Client: I'm looking at a site on a DUF6883 domain-containing protein from Methylobacterium, and its chemistry is mixed. Greasy and aromatic target residues (Y4, I5, I65, I67, Y71, W72) sit among polar and charged ones (Q63, S66, Q69, E79, R93). A binder must cover the first group without leaving the second unsatisfied. Here are the sequences.
Target: MLPYISWPAGFDIAPLKVTGYLLNVQGRSPGKAQWWIGQGFSVSNPDELIDALFGHTSAMNFQGISIPQPYWGHALIFEGPIRTPNGPTPFVRTVWQVDYGTPMGMAGIAKMVTAHRI
Starting binder, a 94-residue minibinder: MVKNMTEEEIREESRRLAKNPDNLTEEERVLDIKIALRLVFGIKEDDIISITPSSNPEYKDSKDGRAYLVELKDGTKILIEKIAPGELLARIVQ

This is the structural model for those sequences.
Amino acid sequence: MLPYISWPAGFDIAPLKVTGYLLNVQGRSPGKAQWWIGQGFSVSNPDELIDALFGHTSAMNFQGISIPQPYWGHALIFEGPIRTPNGPTPFVRTVWQVDYGTPMGMAGIAKMVTAHRI
Amino acid sequence: MVKNMTEEEIREESRRLAKNPDNLTEEERVLDIKIALRLVFGIKEDDIISITPSSNPEYKDSKDGRAYLVELKDGTKILIEKIAPGELLARIVQ
């Protein structure tokens, strides 16, 4: 049970976070991308990573929230094993942002920010 | 201090504290934590028993091992760690 924190209504992953960032060795974080590709993920089948990331958002993996000043939102932090195509289940942290006051009416949707080994 | 402020006043104070997040006095760090508790968790200052500094090398997300333990009247405890300039990590602990 998570007192004081409403669980988000859902989780969302922008496709470009996977193909343009997590699996993009020419992106902002090439070492991070190399690590994900080394686990067997590929831009040719991005749904494998997308599905693994959604599976990582279990309550068992929930660790807490990150709260950036001046507190217009928070991020949910998950830590735990993630399924990979190669078979091992390494520990990763995934981070999912909720922004307050979203005008589109999908308030409470946590959007993936990043995912990295720990 | 926070108990008598409107949400707009609280947000203005939060913006002031955010300008120099590494140069806060201890009083300002406690104030910032109270603001975060109010704005993110809806926790009123009157519901807080204590906010006490804690230091433990096993606080794996803290840059300098510094954290604050928040104890609430209902028995809930929250560990607050500074993980970056202007960013806190809050975990519910038992």
How does the binder meet this site, and how firm is the evidence?

Consultant: Everything here, structures and binding effects alike, is computed; nothing has been measured. In the starting model, binder helices 1 and 2 gather around target Y71, with F41 reaching Y4, I5, I65 and I67. Binder strand 4 runs beside a target strand, and the backbones of G86, L88 and A90 hydrogen-bond with those of target Q69, I67 and I65. The starting design is our first running best.

Client: Take L39V first. L39, in binder helix 2, rests against target Y71. Would L39V help or hurt the interaction with the target?

Consultant: Hurt, according to the prediction, so L39 stays. The variant's placement is too uncertain for its contacts to be read. Valine is smaller than leucine, so it may cover less of Y71.

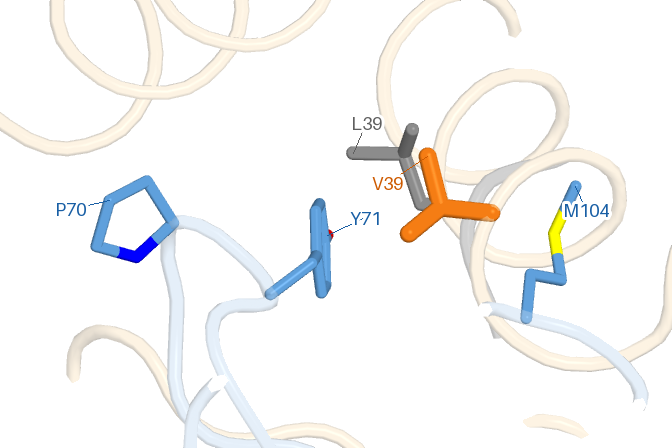
L39V in close-up, with the old side chain in gray, the new one in orange and target residues P70, Y71 and M104 in blue. Here and below, any dashes link polar atoms that lie close in one sampled model; the discussion ignores those that don't recur across predictions.

Client: The next step combines E58K + D61E + L88K. Loop residue E58 has no steady target contact. D61, also in a loop, pairs with target R93 but lies near E79, which shares its negative charge. L88, in strand 4, offers only its backbone hydrogen bond to I67. I was wondering whether you might tell me if this change makes a weaker binder of the target.

Consultant: Not weaker; stronger, in fact, by prediction. All three substitutions carry forward. K58 now hydrogen-bonds to target Q63 and forms a salt bridge with E79. K88 keeps the backbone bond, lies against I67 and hydrogen-bonds to Y71, while E61 has no steady contact. A positive charge facing E79 probably suits the site, though the three effects can't be separated.

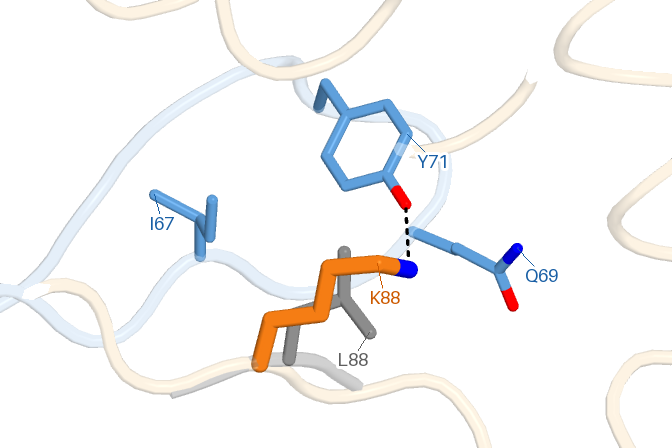
The L88K substitution beside target residues I67, Q69 and Y71.

Client: Now R91F. R91, near the end of strand 4, only grazes target L2, Q63 and G64. Is the R91F variant worse at binding than the running best?

Consultant: Yes, it is predicted to be worse, and R91 stays. F91 does settle on Q63 and G64, but elsewhere the K58 salt bridge with E79 disappears, as do Y59's contact with E79 and E87's with P68. One possible reason is that a wholly nonpolar ring gains little beside polar Q63.

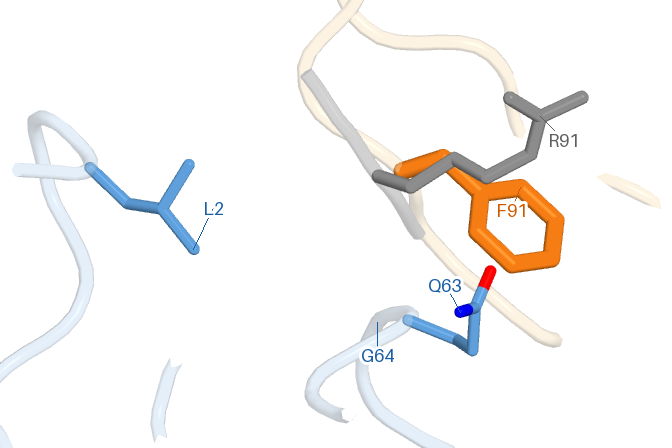
R91F, shown with target residues L2, Q63 and G64.

Client: Next is V40Y + I92A. V40, in helix 2, touches target I67, Y71 and H74; I92, in strand 4, touches L2 and P3. Would this pair help or hurt?

Consultant: Hurt, in the prediction; neither substitution is kept. Y40 gains contacts with G73 and M104, and its side chain hydrogen-bonds to the backbone of P68 and G73. A92 touches M1 and L2. Meanwhile S14 loses its hydrogen bond to the P70 backbone, D32 its packing on Y71, and L72 its contact with Y4. Tyrosine's extra bulk may disturb these neighbors, but I92A could also be responsible.

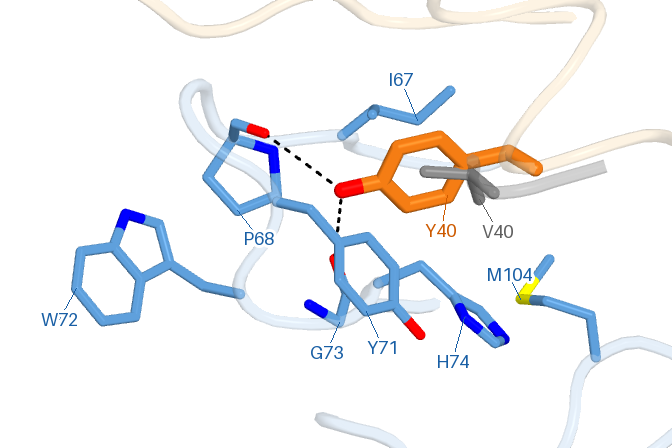
V40Y among target residues I67, P68, Y71, W72, G73, H74 and M104.

Client: Back to position 91, where the arginine still grazes L2, Q63 and G64. I was wondering whether R91Y makes this binder a weaker one.

Consultant: Not weaker, just equivalent, as far as the model can tell. With no gain, the running best keeps R91. Y91 only brushes Q63 and G64, and the K58 salt bridge with E79 is lost here too, so that loss alone can't explain the poorer result for phenylalanine. Tyrosine's hydroxyl may make it more at ease in these polar surroundings.

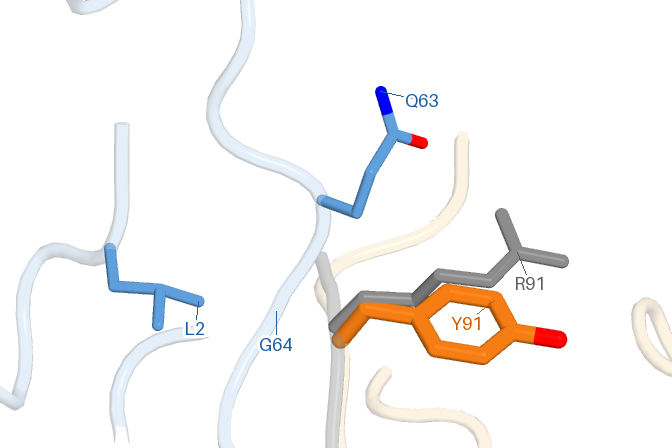
R91Y, drawn with target residues L2, Q63 and G64.

Client: And L39S? That leucine still lies on Y71. Is the variant worse at binding than the running best?

Consultant: Yes, worse by prediction, and L39 remains. S39 merely skims Y71 and M104. R11 also loses its contact with W72, S14 its bond to the P70 backbone, and K88 its packing on I67. Serine is small and polar, so it probably makes a poor cover for an aromatic ring.

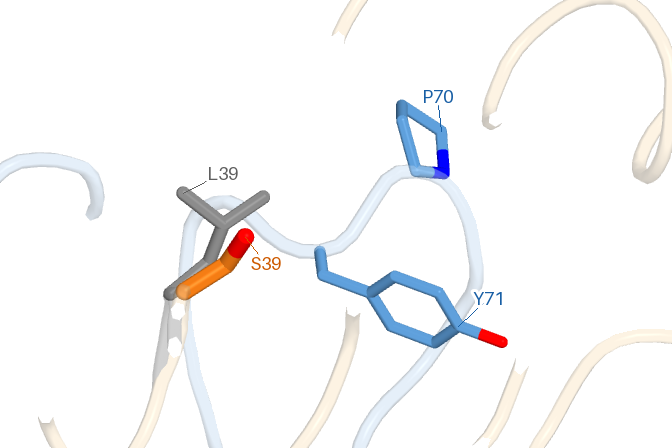
L39S next to target residues P70 and Y71.

Client: The next step is A36M + I43R. A36, in helix 2, sits against target Y71, and loop residue I43 sits against Y4. Would the pair help or hurt?

Consultant: Hurt, the model predicts, and both are dropped. M36 reaches I67 as well as Y71, but R43 barely meets P3. F41 loses Y4 and I65, and L72 loses Y4. Putting a charge where isoleucine covered Y4 may be the problem, though the two changes weren't separated.

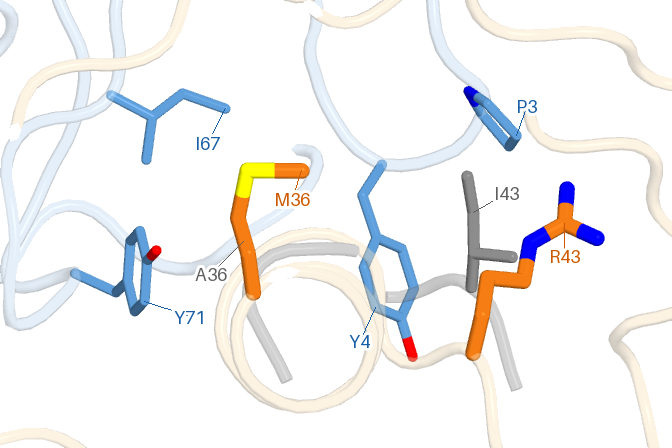
A36M and I43R, with target residues P3, Y4, I67 and Y71.

Client: Consider S14N + K88L. S14, in helix 1, hydrogen-bonds through its side chain to the P70 backbone. K88 touches I67 and bonds to Y71, besides its backbone bond to I67. Does this make a weaker binder?

Consultant: Not weaker, just equivalent by prediction, so the running best is unchanged. N14 keeps the P70 bond, adds one to Q69 and lies on Y71. L88 retains only the backbone bond, and L89 loses I77. Asparagine's added polar contacts may offset what the lysine gave, but that is a guess about a pair.

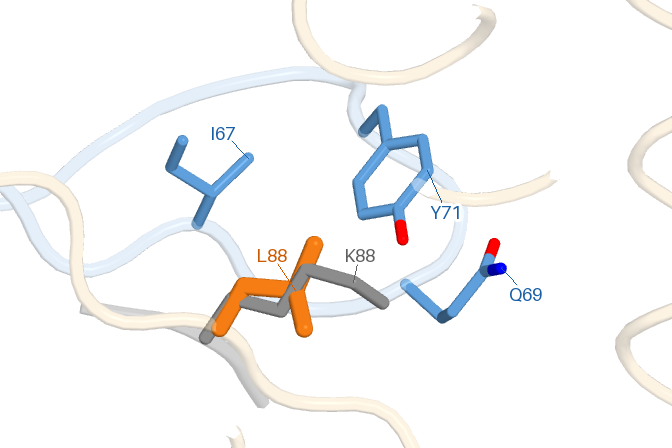
K88L with target residues I67, Q69 and Y71.

Client: What about D32F + Y59F? D32, in helix 2, hydrogen-bonds to target Q69 and Y71 and packs on Y71. Y59, in a loop, hydrogen-bonds to E79 and lies against it. Is this variant worse than the running best?

Consultant: Yes, far worse in the prediction, and neither is adopted. No dependable placement emerges, so the new contacts can't be described. Both replacements have side chains that can't hydrogen-bond, which may leave polar target groups unsatisfied; the share of each is unknown.

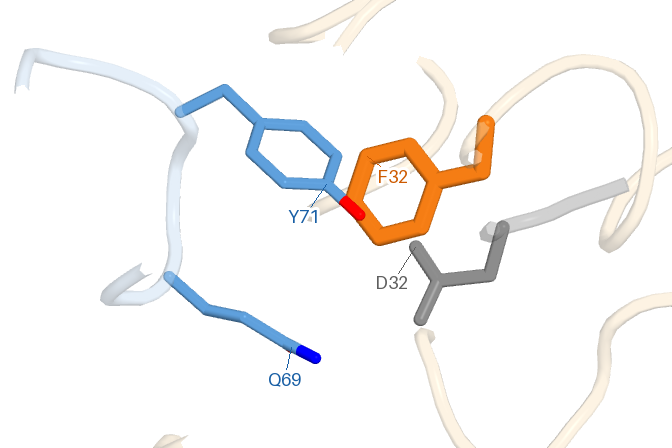
D32F near target residues Q69 and Y71.

Client: Next, L39K + L89P. L39 covers Y71, and L89, in strand 4, packs on target G64, I65 and I77. Would they help or hurt?

Consultant: Hurt, and badly, by prediction; both leucines stay. Again the complex isn't placed reliably enough to read. Proline lacks a backbone N-H and fits strands poorly, while lysine puts a charge where leucine covered Y71. Either could be to blame.

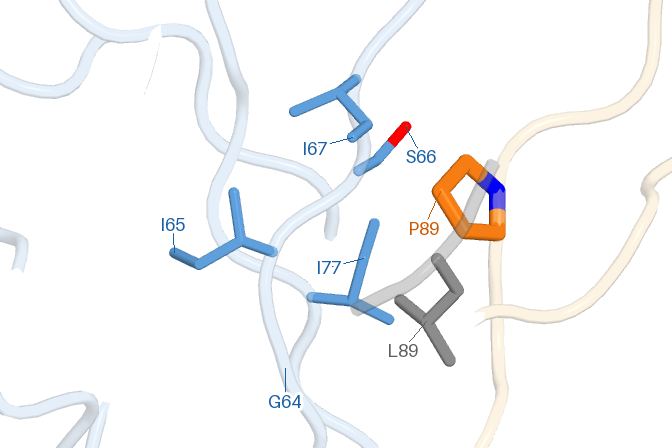
L89P laid onto the earlier design's pose, with target residues G64, I65, S66, I67 and I77.

Client: Then E87R + L89V. E87, in strand 4, hydrogen-bonds to S66 and touches P68; L89 still packs on G64, I65 and I77. Is the result a weaker binder?

Consultant: Not weaker, only equivalent, the model suggests, so neither is carried forward. R87 keeps the S66 bond. V89 touches S66 and I77. S14 loses its P70 bond, K58 its Q63 bond and Y59 its packing on E79. The contacts don't show why these losses cost so little.

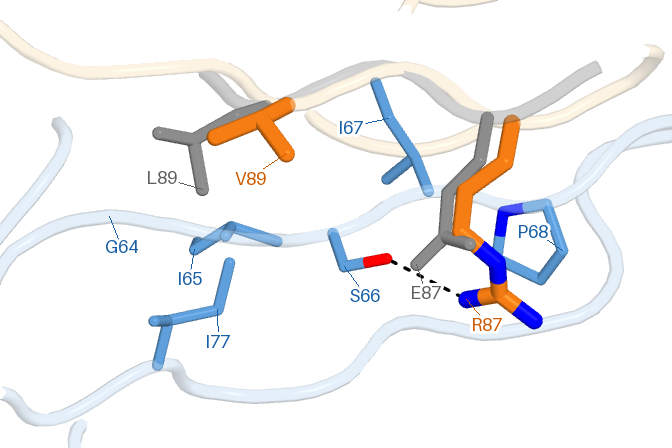
L89V and E87R, with target residues G64, I65, S66, I67, P68 and I77.

Client: Now D46S + Y59V + K88L. Loop residue D46 has no steady contact, Y59 bonds to and packs on E79, and K88 engages I67 and Y71. Is this variant worse than the running best?

Consultant: Yes, worse by prediction, and all three are left out. S46 and V59 make no steady contact. L88 keeps its backbone bond and touches Y71, but K58 loses both Q63 and E79. Valine can't replace tyrosine's hydrogen bond, which may matter, though the step doesn't isolate it.

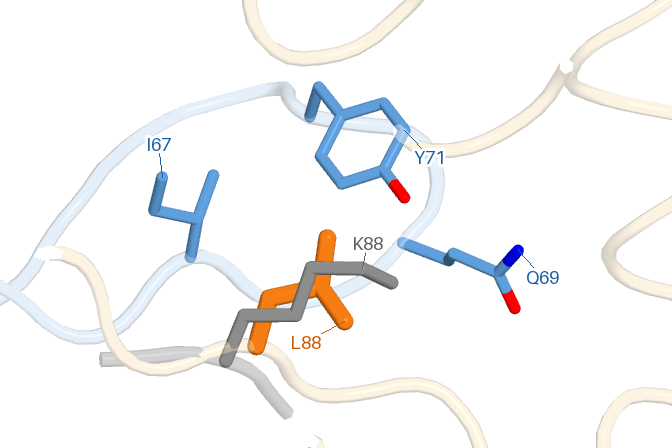
K88L in this combination, beside target residues I67, Q69 and Y71.

Client: Position 89 again, with L89F alone. The leucine covers G64, I65 and I77. Would phenylalanine help or hurt?

Consultant: Help, and by a large margin, in the prediction. F89 joins the running best. It keeps all three contacts and adds Q63; K58 now packs on Q63 and D74 on Y4, while K88 loses its packing on I67. The larger aromatic side chain probably covers more of this patch.

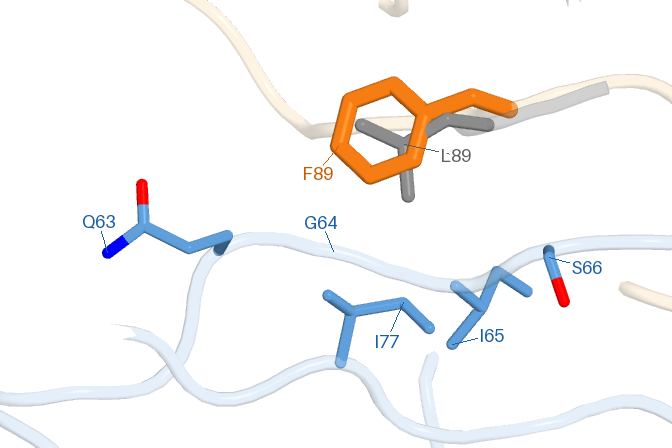
L89F over target residues Q63, G64, I65, S66 and I77.

Client: What of P21A + F89L? P21, in a loop, just grazes Q69, while F89 covers Q63, G64, I65 and I77. Does the change weaken the binder?

Consultant: Yes, a much weaker binder is predicted, and F89 and P21 stay. A21 grazes Q69 just as the proline did, but L89 touches only S66. K58 also loses Q63, E87 its packing on S66, and I92 its contact with P3. The smaller side chain at 89 is the likelier cause, though P21A isn't excluded.

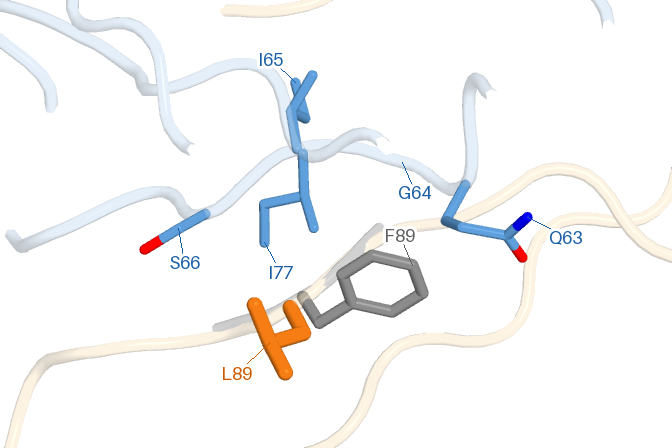
F89L with target residues Q63, G64, I65, S66 and I77.

Client: And I43E + A90V? I43 packs on Y4, and A90, in strand 4, contributes its backbone hydrogen bond to I65. Is the variant worse?

Consultant: Yes, far worse by prediction; both are rejected. The placement is too unsure to give contacts. Glutamate puts a charge against Y4, and valine adds bulk at 90. Either might do the harm.

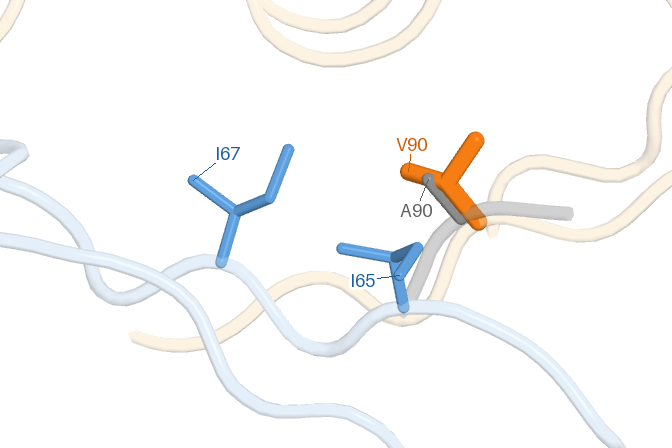
A90V near target residues I65 and I67.

Client: Consider K82Q + G86K. K82, in strand 3, has no steady target contact, and loop residue G86 gives a backbone hydrogen bond to Q69. Would the pair help or hurt?

Consultant: Help, the model predicts, and both are carried forward. Q82 hydrogen-bonds to Q69. K86 keeps the backbone bond and packs on Q69 too. E61 now forms a salt bridge with R93, while K58 loses its contacts with Q63. Polar side chains probably suit polar Q69, but the pair shares the credit.

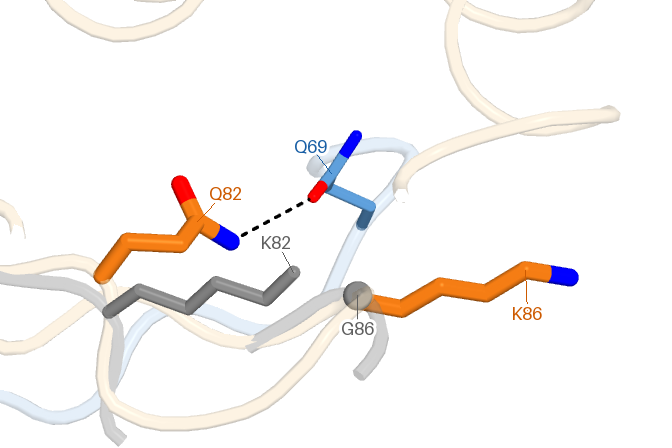
G86K and K82Q around target residue Q69.

Client: So which design stands at the end?

Consultant: This one, the overall best. It carries E58K + D61E + K82Q + G86K + L88K + L89F and is predicted to bind far better than the start.
Final binder: MVKNMTEEEIREESRRLAKNPDNLTEEERVLDIKIALRLVFGIKEDDIISITPSSNPKYKESKDGRAYLVELKDGTKILIEQIAPKEKFARIVQ

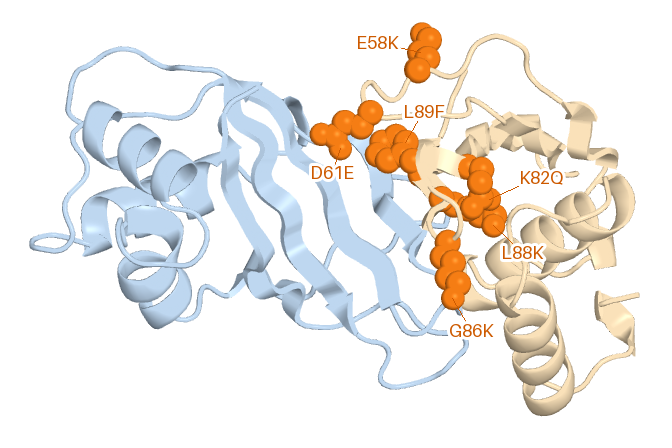
The whole final complex, with the target in pale blue, the binder in pale orange and the side chains that differ from the start as orange spheres.

Client: What, then, does this target want from a binder?

Consultant: The predictions favor a greasy cover over Y71, with a hydrogen-bonding residue beside it. Leucine at 39 fits: valine and serine each look worse alone, and lysine failed alongside L89P. D32 supplies the polar contact, and its loss came with a large predicted drop, though Y59F was changed too. Near Y4, keep position 43 nonpolar; arginine and glutamate both appeared in losing pairs.

Along strand 4, preserve the backbone bonds from 86, 88 and 90. Position 89 most clearly wants a large aromatic: phenylalanine is strongly favored over leucine. Valine there held level with leucine alongside E87R, and proline is best avoided. Keep 90 small, more tentatively. At 87, glutamate or arginine can bond to S66. At 88, lysine can reach Y71, but leucine gave mixed results in combinations. At 91, arginine or tyrosine is preferable to phenylalanine.

Around the rim, match polarity and charge: glutamine at 82 and lysine at 86 for Q69, and a negative residue at 61 for R93. Lysine at 58 can pair with E79, but that contact comes and goes and is absent from the final model, so hold that lesson loosely.